# Varying a nanobody against an AsnC family regulator

The target is an AsnC family transcriptional regulator from Limimaricola, possibly a single domain of it.

Target sequence: MSLPLFVQIRCKPGTTYKVADAIALKEIHSELYSTSGAFDLMVKIYVPEGEDIGMYLNEHLMGIEGIERTLTTQTFRVF

Starting nanobody, numbered sequentially along the chain: QVQLVESGGGLVQAGGSLKVSCAASGRSSSNLPMAWFRQAPGKEREFVSGINVYGFAHYADSVKGRFTISRDNTKNTVSLQMDSLKPEDTAVYYCAAPGRGRLLRRKPERYAYWGQGTQVTVSS

Folding the sequences together gives this model.
């Protein structure tokens, strides 16, 4: 059973909901939240088994217009 | 509790234009994201275009640059202007709205409310 990634996303001003739509339209997330602080969105993603995490994110997430930067947190254990 | 009614379909020559519209009514029918799907015979419904509550539009790659979605919140309508039509665009066009959530989704099973569809036929 794979563990999730958490990706925090900073969006260009005024584009957060457009970015959120784009993520949802790709059907890659298990959960997606708007957040306060340094980032605007938090997305939970299960990368398919055997996929390179960096390549998967680059292919499906980084091409979305409106994203300024991301911070990916890999998980190791659920308690 | 949300009712959707499409109109504006018809027969048009390739290269022509057509506008389809979707009127929403019923309880809590205002301020919803709205999407257009289409279904050709023997094929699955596919996402064509959507517009969120803030007016941001999204398009399938196959229609980008040719189709324009817009909404009129005072009339609770969403319209799809279809230019440079091709025979491949022939399909029944459906409007759809989600039962929950504010985001557009690509999969038809994410949508709870559907219109009855309007036929668009593009002759060569």
């Amino acid at each position: 059973m794979s563990l999730p990634l958490f990706v925090q996303i900073r969006c260009k001003p005024g584009t957060t909901y457009k970015v959120a739509d784009a993520i949802a339209l790709k059907e890659i997330h298990s959960e997606l939240y708007s957040t306060s602080g340094a980032f605007d969105l938090m997305v939970k993603i299960y990368v398919p088994e055997g996929e390179d995490i960096g390549m998967y994110l680059n292919e499906h997430l980084m091409g979305i217009e409106g994203i300024e930067r991301t911070l990916t947190t890999q998980t190791f254990r659920v308690f | 509790q949300v009712q959707l009614v499409e109109s504006g379909g018809g027969l048009v020559q390739a290269g022509g234009s057509l506008k389809v519209s979707c009127a929403a009514s019923g309880r809590s029918s205002s301020n919803l994201p709205m999407a257009w799907f289409r279904q050709a015979p023997g094929k699955e419904r596919e996402f064509v275009s959507g517009i969120n509550v803030y007016g941001f539009a999204h398009y399938a790659d196959s229609v980008k640059g040719r189709f324009t979605i817009s909404r009129d919140n005072t009339k609770n309508t969403v319209s799809l202007q279809m230019d440079s039509l091709k025979p491949e665009d022939t399909a029944v066009y459906y409007c759809a709205a989600p039962g929950r959530g504010r985001l557009l989704r690509r999969k038809p099973e994410r949508y709870a409310y559907w219109g009855q569809g309007t036929q668009v036929t593009v002759s060569s």

All structures and binding outcomes here are computed predictions, and none comes from a laboratory measurement.

## Tyrosine 54 to isoleucine, leucine 104 to phenylalanine

What happens when CDR2 loses an aromatic ring and CDR3 gains one? The variant is predicted to bind worse than its parent, the starting design. In the parent, Tyr54 rests against the target's Tyr17, while Leu104 touches the target's Asp21 and Leu25 and hydrogen-bonds to Asp21 through its backbone. The variant has no reliable placement, so its contacts are unknown.

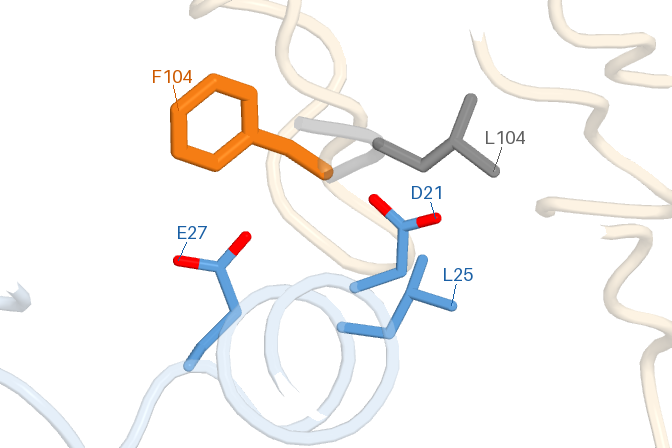
Leucine 104 to phenylalanine, overlaid on the parent's pose, with the old side chain gray, the new one orange, and target residues Asp21, Leu25 and Glu27 blue. Only one of the repeated predictions is pictured each time, with dashes for its possible hydrogen bonds; the text goes by what most predictions agree on, which may be fewer bonds.

## Proline 98 to leucine, arginine 106 to isoleucine

How do two more aliphatic side chains in CDR3 fare? Predicted binding is reduced. Pro98 has no consistent target contact, but Arg106 lies against the target's Leu25 and hydrogen-bonds to that residue's backbone. Isoleucine's side chain cannot make such a bond, though the variant's pose is too uncertain to confirm a cause.

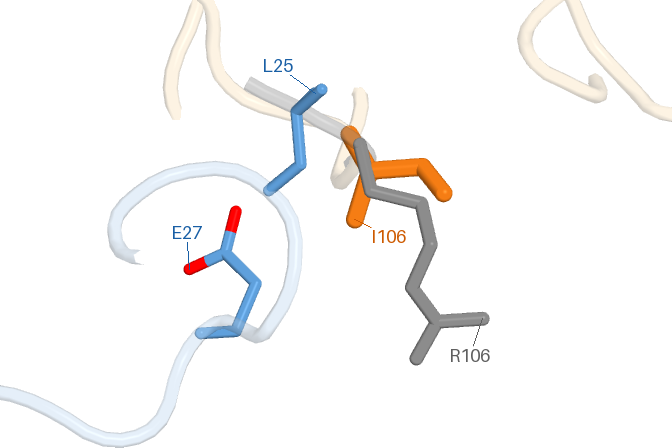
Arginine 106 to isoleucine, with the target's Leu25 and Glu27.

## Phenylalanine 56 to tyrosine, arginine 105 to glycine

What comes of adding a hydroxyl in CDR2 and removing a side chain in CDR3? The pair is predicted to be damaging. The parent's Phe56 meets the target's Lys18, and Arg105 touches the target's Ala24 and forms a salt bridge with Glu27. Glycine gives up that charge and may loosen the loop; no dependable pose emerges.

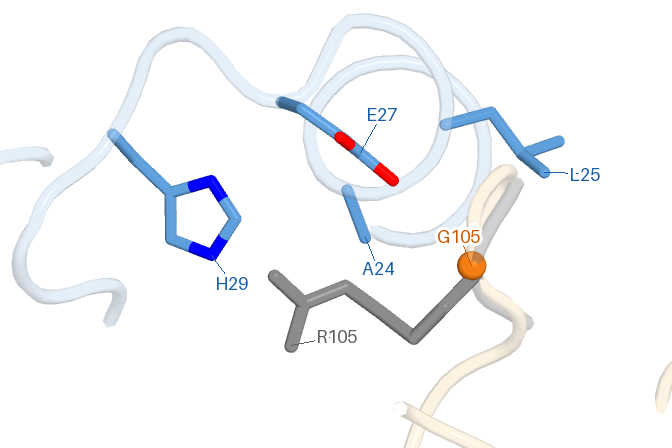
Arginine 105 to glycine, with the target's Ala24, Leu25, Glu27 and His29.

## Leucine 103 to proline, leucine 104 to glycine

What if these neighboring CDR3 leucines change together? The variant is predicted to bind far worse and cannot be placed with confidence. The parent's leucines cover Ala20, Asp21, Ala24 and Leu25 along a target helix. Proline and glycine offer much less hydrophobic surface and have unusual backbone preferences, either of which could explain the loss.

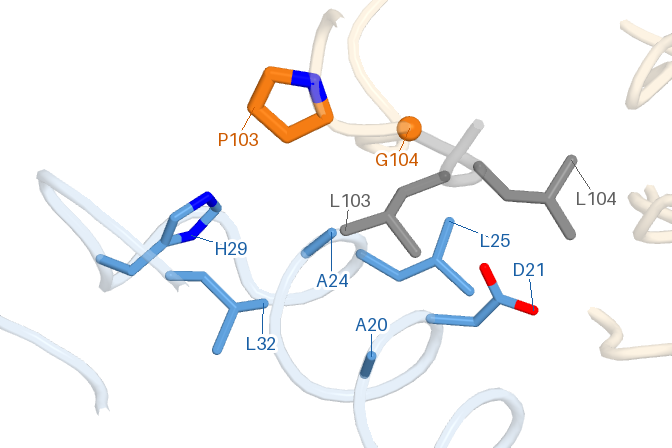
Leucine 103 to proline and leucine 104 to glycine, overlaid on the parent's pose beside the target's Ala20, Asp21, Ala24 and Leu25.

## Phenylalanine 56 to glutamine, arginine 106 to proline

How does an amide in CDR2 combine with a proline in CDR3? Predicted binding is improved, and this variant becomes the parent.

Gln56 keeps phenylalanine's contact with the target's Lys18 and adds hydrogen bonds to the backbone at Gly14 and Lys18. Pro106 gives up arginine's hydrogen bonds but nestles against the target's Leu25 and Glu27, perhaps stiffening the loop. Nearby, the binder's Lys107 trades its backbone hydrogen bond to Glu27 for a salt bridge. The binder's His58 loses its hydrogen bond to Asp21 and gains contact with Ala22, while Asn52 loses its packing against Asp21. Either replacement, or both, could account for the gain.

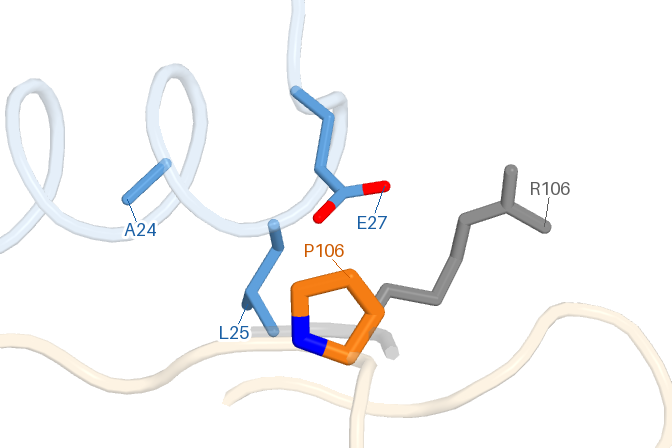
Arginine 106 to proline, with the target's Ala24, Leu25 and Glu27.

## Leucine 104 to valine, proline 106 to serine

What do smaller side chains do at these CDR3 positions? They are predicted to destabilize the complex greatly. In the parent, Leu104 and Pro106 both touch the target's Leu25. Valine has less reach and serine is polar and more flexible, so that hydrophobic cover may thin, though the pose is unresolved.

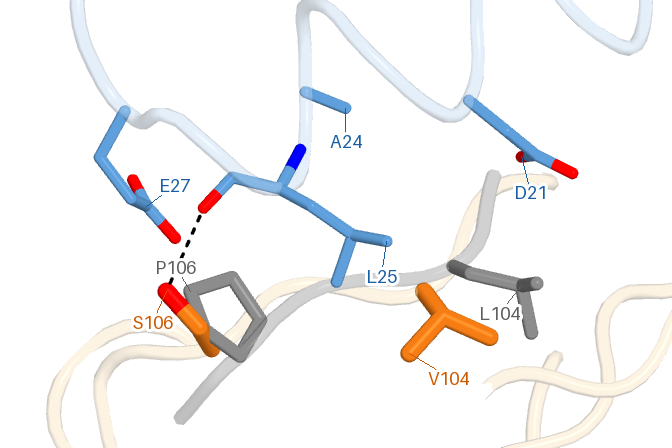
Leucine 104 to valine and proline 106 to serine, with the target's Asp21, Ala24, Leu25 and Glu27.

## Asparagine 52 to proline, arginine 105 to isoleucine

What follows when CDR2 and CDR3 each trade a polar residue for a nonpolar one? Predicted binding is sharply reduced, with no trustworthy pose. The parent's Asn52 hydrogen-bonds to the target's Asp21, and Arg105 pairs with the target's Glu27. Neither new side chain can serve those acidic partners, and proline may also distort CDR2.

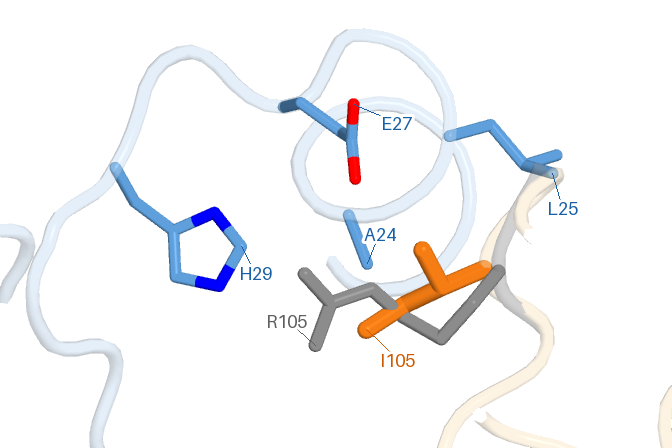
Arginine 105 to isoleucine, overlaid on the parent's pose near the target's Ala24, Leu25, Glu27 and His29.

## Tyrosine 54 to isoleucine, arginine 105 to leucine

How does the binder respond to a branched aliphatic residue in each of these loops? The combination is predicted to be highly damaging. It removes both the ring that meets the target's Tyr17 and a positive charge beside the target's Glu27. With the variant's position uncertain, their effects cannot be separated.

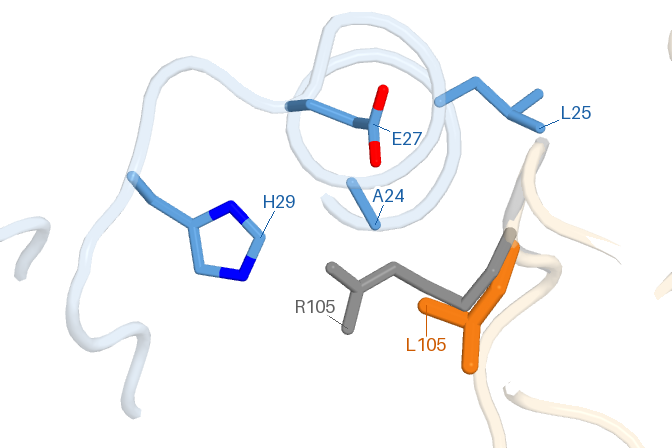
Arginine 105 to leucine, with the target's Ala24, Leu25, Glu27 and His29.

## Leucine 103 to phenylalanine, leucine 104 to tyrosine

What about adjacent aromatic rings in CDR3? This variant is predicted to bind much worse, and its placement is unreliable. The parent's Leu103 sits over the target's Ala20 and Ala24, with Leu104 against Asp21 and Leu25. Alanines let a partner approach the helix closely, and rigid rings may be too bulky for that fit.

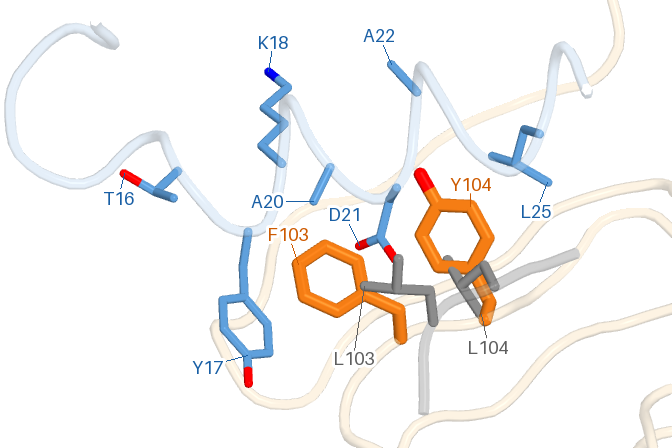
Leucine 103 to phenylalanine and leucine 104 to tyrosine, overlaid on the parent's pose beside the target's Ala20, Asp21 and Leu25.

## Glutamine 56 to tyrosine, proline 106 to isoleucine

How do larger residues fare at these CDR2 and CDR3 sites? Predicted binding is greatly reduced. The variant gives up the amide that bonds to the target's backbone at Gly14 and Lys18, along with the proline ring against the target's Leu25 and Glu27. No convincing pose shows what takes their place.

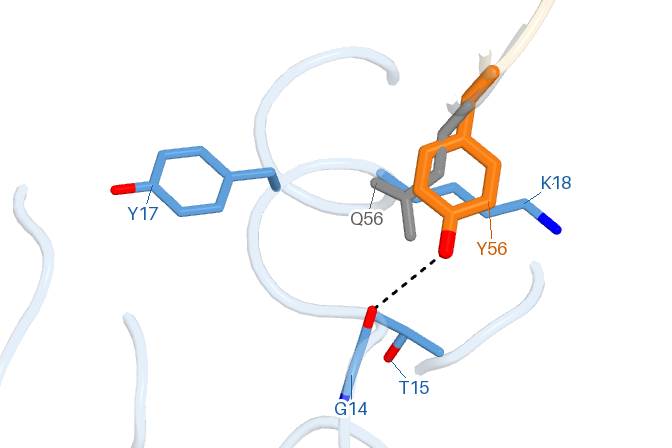
Glutamine 56 to tyrosine, with the target's Gly14, Thr15, Tyr17 and Lys18.

## Arginine 105 to lysine, proline 106 to valine

What results from CDR3 replacements that preserve charge and rough size? They are predicted to destabilize the complex severely, leaving its arrangement uncertain. Lysine could in principle inherit arginine's salt bridge to the target's Glu27, and valine could touch the target's Leu25. Arginine's geometry or proline's backbone constraint may therefore matter.

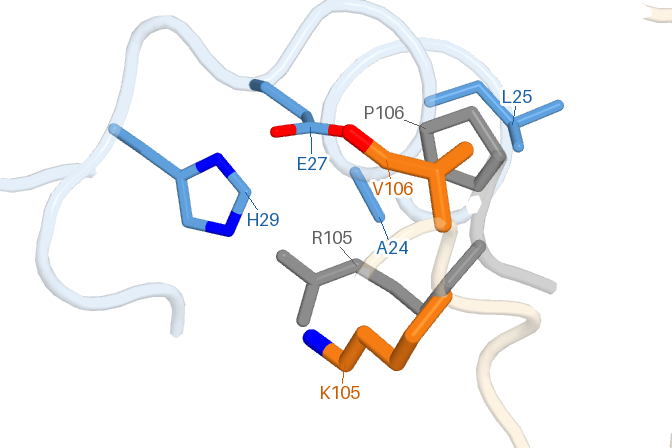
Arginine 105 to lysine and proline 106 to valine, with the target's Ala24, Leu25, Glu27 and His29.

## Leucine 104 to histidine, arginine 105 to asparagine

How does CDR3 do with two polar, largely neutral residues here? The variant is predicted to bind worse. His104 retains leucine's backbone hydrogen bond to the target's Asp21 and its contacts with Asp21 and Leu25. Asn105 loses the salt bridge and only grazes the target's Ala24, Leu25 and Glu27. That loss, or histidine's polarity beside Leu25, may be responsible.

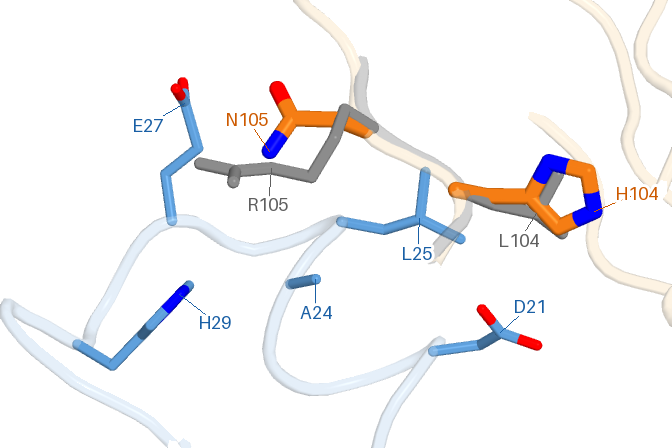
Leucine 104 to histidine and arginine 105 to asparagine, with the target's Asp21, Ala24, Leu25 and Glu27.

## Arginine 105 to aspartate, proline 106 to alanine

What is the effect of reversing a CDR3 charge and trimming its neighbor? It is predicted to be very damaging. Aspartate could repel the target's Glu27, which arginine attracts, while alanine offers the target's Leu25 less surface than proline. Both explanations are tentative, since the variant finds no clear pose.

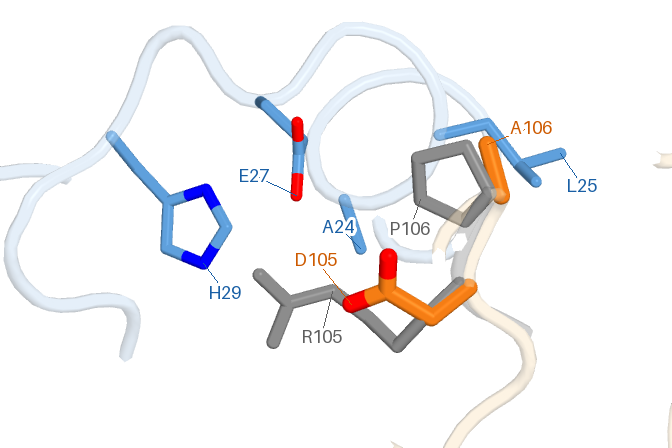
Arginine 105 to aspartate and proline 106 to alanine, overlaid on the parent's pose near the target's Ala24, Leu25 and Glu27.

## Tyrosine 54 to phenylalanine, arginine 110 to leucine

What happens when CDR2 sheds a hydroxyl and CDR3 a charge? The pair is predicted to be advantageous and is carried forward into the new parent. Phe54 meets the target's Tyr17 just as tyrosine does, suggesting that the ring is what counts. Arg110 forms a salt bridge with the target's Glu27 in the starting design but has no consistent contact by this stage, and neither does Leu110. The contacts leave the gain unexplained.

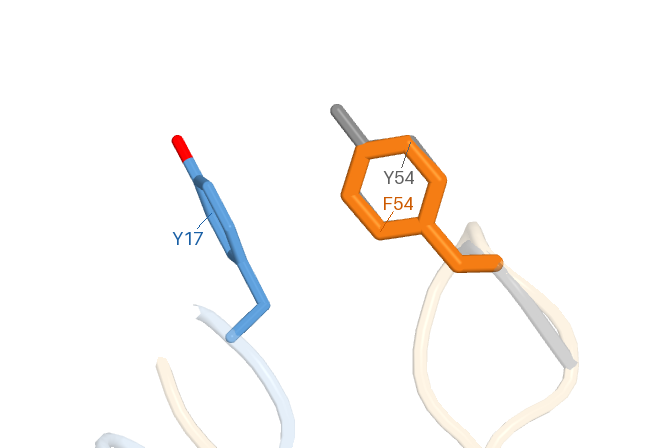
Tyrosine 54 to phenylalanine, with the target's Tyr17.

## Arginine 105 to methionine, lysine 107 to serine

How does CDR3 fare with two fewer positive charges? Predicted binding is strongly reduced, and the pose is doubtful. In this parent, Arg105 only touches the target's Ala24, while Lys107 supplies the salt bridge to Glu27. Methionine might cover the alanine, but serine cannot balance the glutamate's charge, a plausible source of the loss.

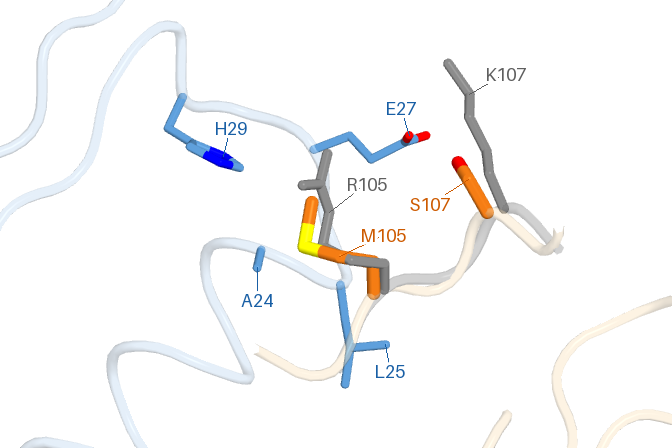
Arginine 105 to methionine and lysine 107 to serine, overlaid on the parent's pose near the target's Ala24, Leu25 and Glu27.

## Serine 28 to threonine, proline 98 to leucine

What does a little added bulk in CDR1 and CDR3 do? The variant is predicted to bind better and becomes the parent. Neither position touches the target consistently before or after, so any effect is presumably indirect, perhaps through loop shape. Leu98 also appears in the unsuccessful pairing with Ile106, a reminder that a pair's outcome need not apply to each member.

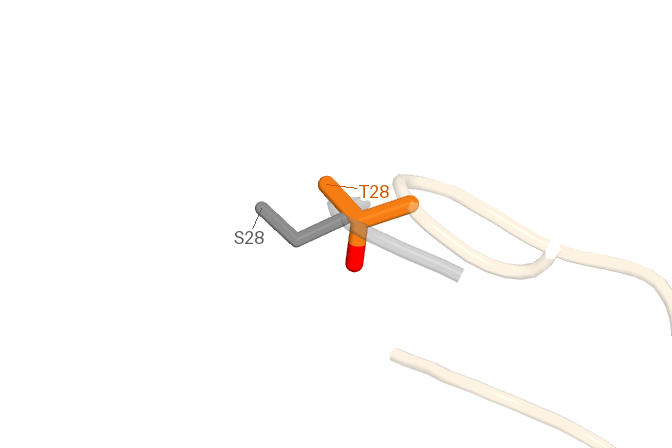
Serine 28 to threonine, with no target residue close enough to be drawn.

## Phenylalanine 54 to tyrosine, leucine 104 to isoleucine

What if the CDR2 hydroxyl returns and a CDR3 leucine becomes its isomer? This is predicted to destabilize the complex. Tyr54 still meets the target's Tyr17, and Ile104 keeps leucine's backbone hydrogen bond to Asp21 and its contacts with Asp21 and Leu25. The binder's His58 even regains its hydrogen bond to Asp21. These contacts do not explain the decline; finer differences in shape might.

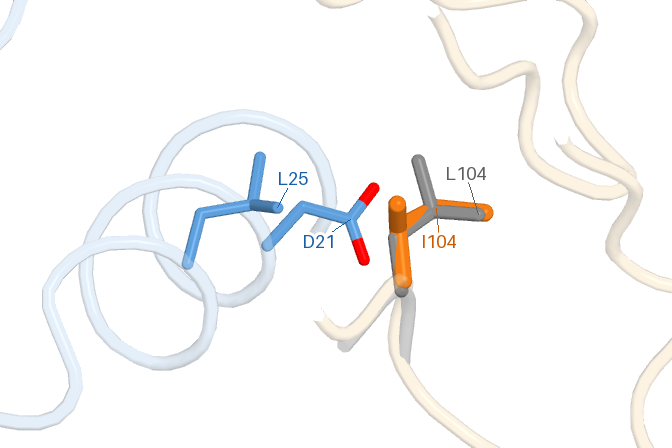
Leucine 104 to isoleucine, with the target's Asp21 and Leu25.

## Glutamine 56 to tyrosine, proline 106 to isoleucine, on the updated parent

How does this pair behave now that the parent carries Thr28, Phe54, Leu98 and Leu110? It is again predicted to bind far worse, this time with a pose to inspect. Tyr56 still touches the target's Lys18 and bonds to the Gly14 backbone, but lacks glutamine's hydrogen bond to Lys18. Ile106 touches the target's Glu27 while losing proline's contact with Leu25. The salt bridge to Glu27 shifts from the binder's Lys107 to Arg105, suggesting that CDR3 sits differently.

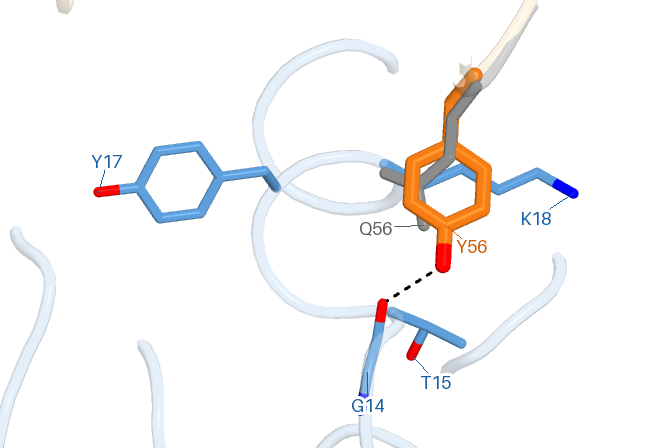
Glutamine 56 to tyrosine, with the target's Gly14, Thr15, Tyr17 and Lys18.

## Glutamine 56 to tyrosine, leucine 103 to tyrosine

What does a new tyrosine in both CDR2 and CDR3 bring? Predicted binding is heavily reduced, with no credible placement. Tyr56 may not reproduce glutamine's hydrogen bonding at the target's Gly14 and Lys18, and Tyr103 may crowd the target's Ala20 and Ala24, where leucine fits.

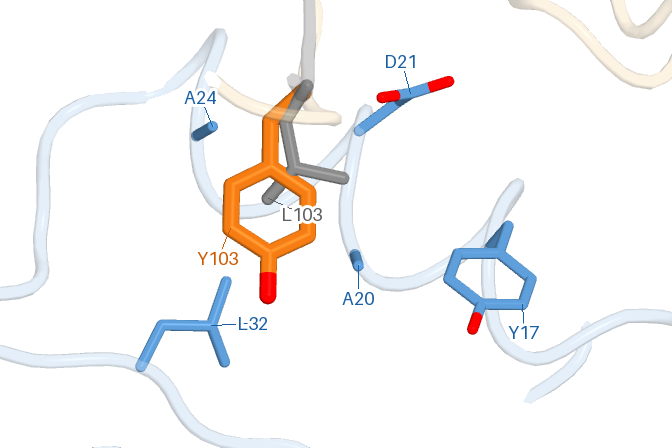
Leucine 103 to tyrosine, with the target's Tyr17, Ala20, Asp21, Ala24 and Leu32.

## The resulting design and what the target wants

The best design carries Thr28, Phe54, Gln56, Leu98, Pro106 and Leu110. It is predicted to bind far better than the starting nanobody, with a confidently modelled interface.

Final sequence: QVQLVESGGGLVQAGGSLKVSCAASGRTSSNLPMAWFRQAPGKEREFVSGINVFGQAHYADSVKGRFTISRDNTKNTVSLQMDSLKPEDTAVYYCAALGRGRLLRPKPELYAYWGQGTQVTVSS

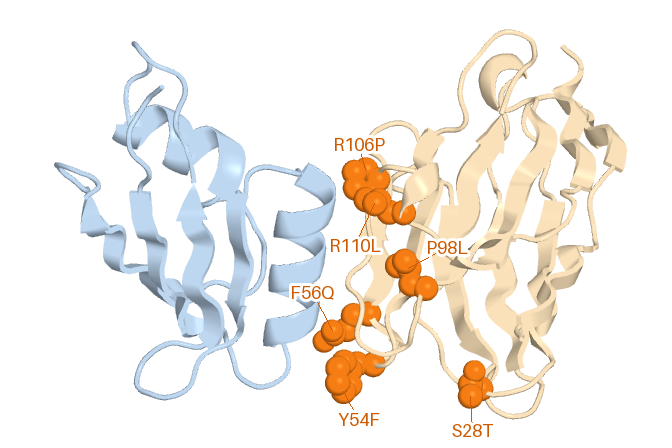
The whole final complex, with the target pale blue, the binder pale orange and side chains that differ from the start as orange spheres.

The predictions favor moderately sized hydrophobic residues along the target's helix: Leu103 over Ala20 and Ala24, Leu104 against Asp21 and Leu25, and Pro106 against Leu25 and Glu27. The binder's framework Phe47 and CDR2 His58, never varied, also cover Leu25.

Around that patch, they favor an aromatic ring at binder position 54 for the target's Tyr17, a glutamine at 56 for the backbone at Gly14 and Lys18, a hydrogen-bonding asparagine at 52 for Asp21, and a positive lysine at 107 for Glu27. Arg105 seems worth keeping too: it has no steady contact in the final interface, yet every variant replacing it is predicted to bind worse.

Replacements always come in pairs here, so single-position preferences remain inferences. With that caution, the predictions argue against aromatic or much smaller residues at binder positions 103 and 104, isoleucine at 54, tyrosine at 56, giving up Pro106, and removing positive charge from 105 or 107.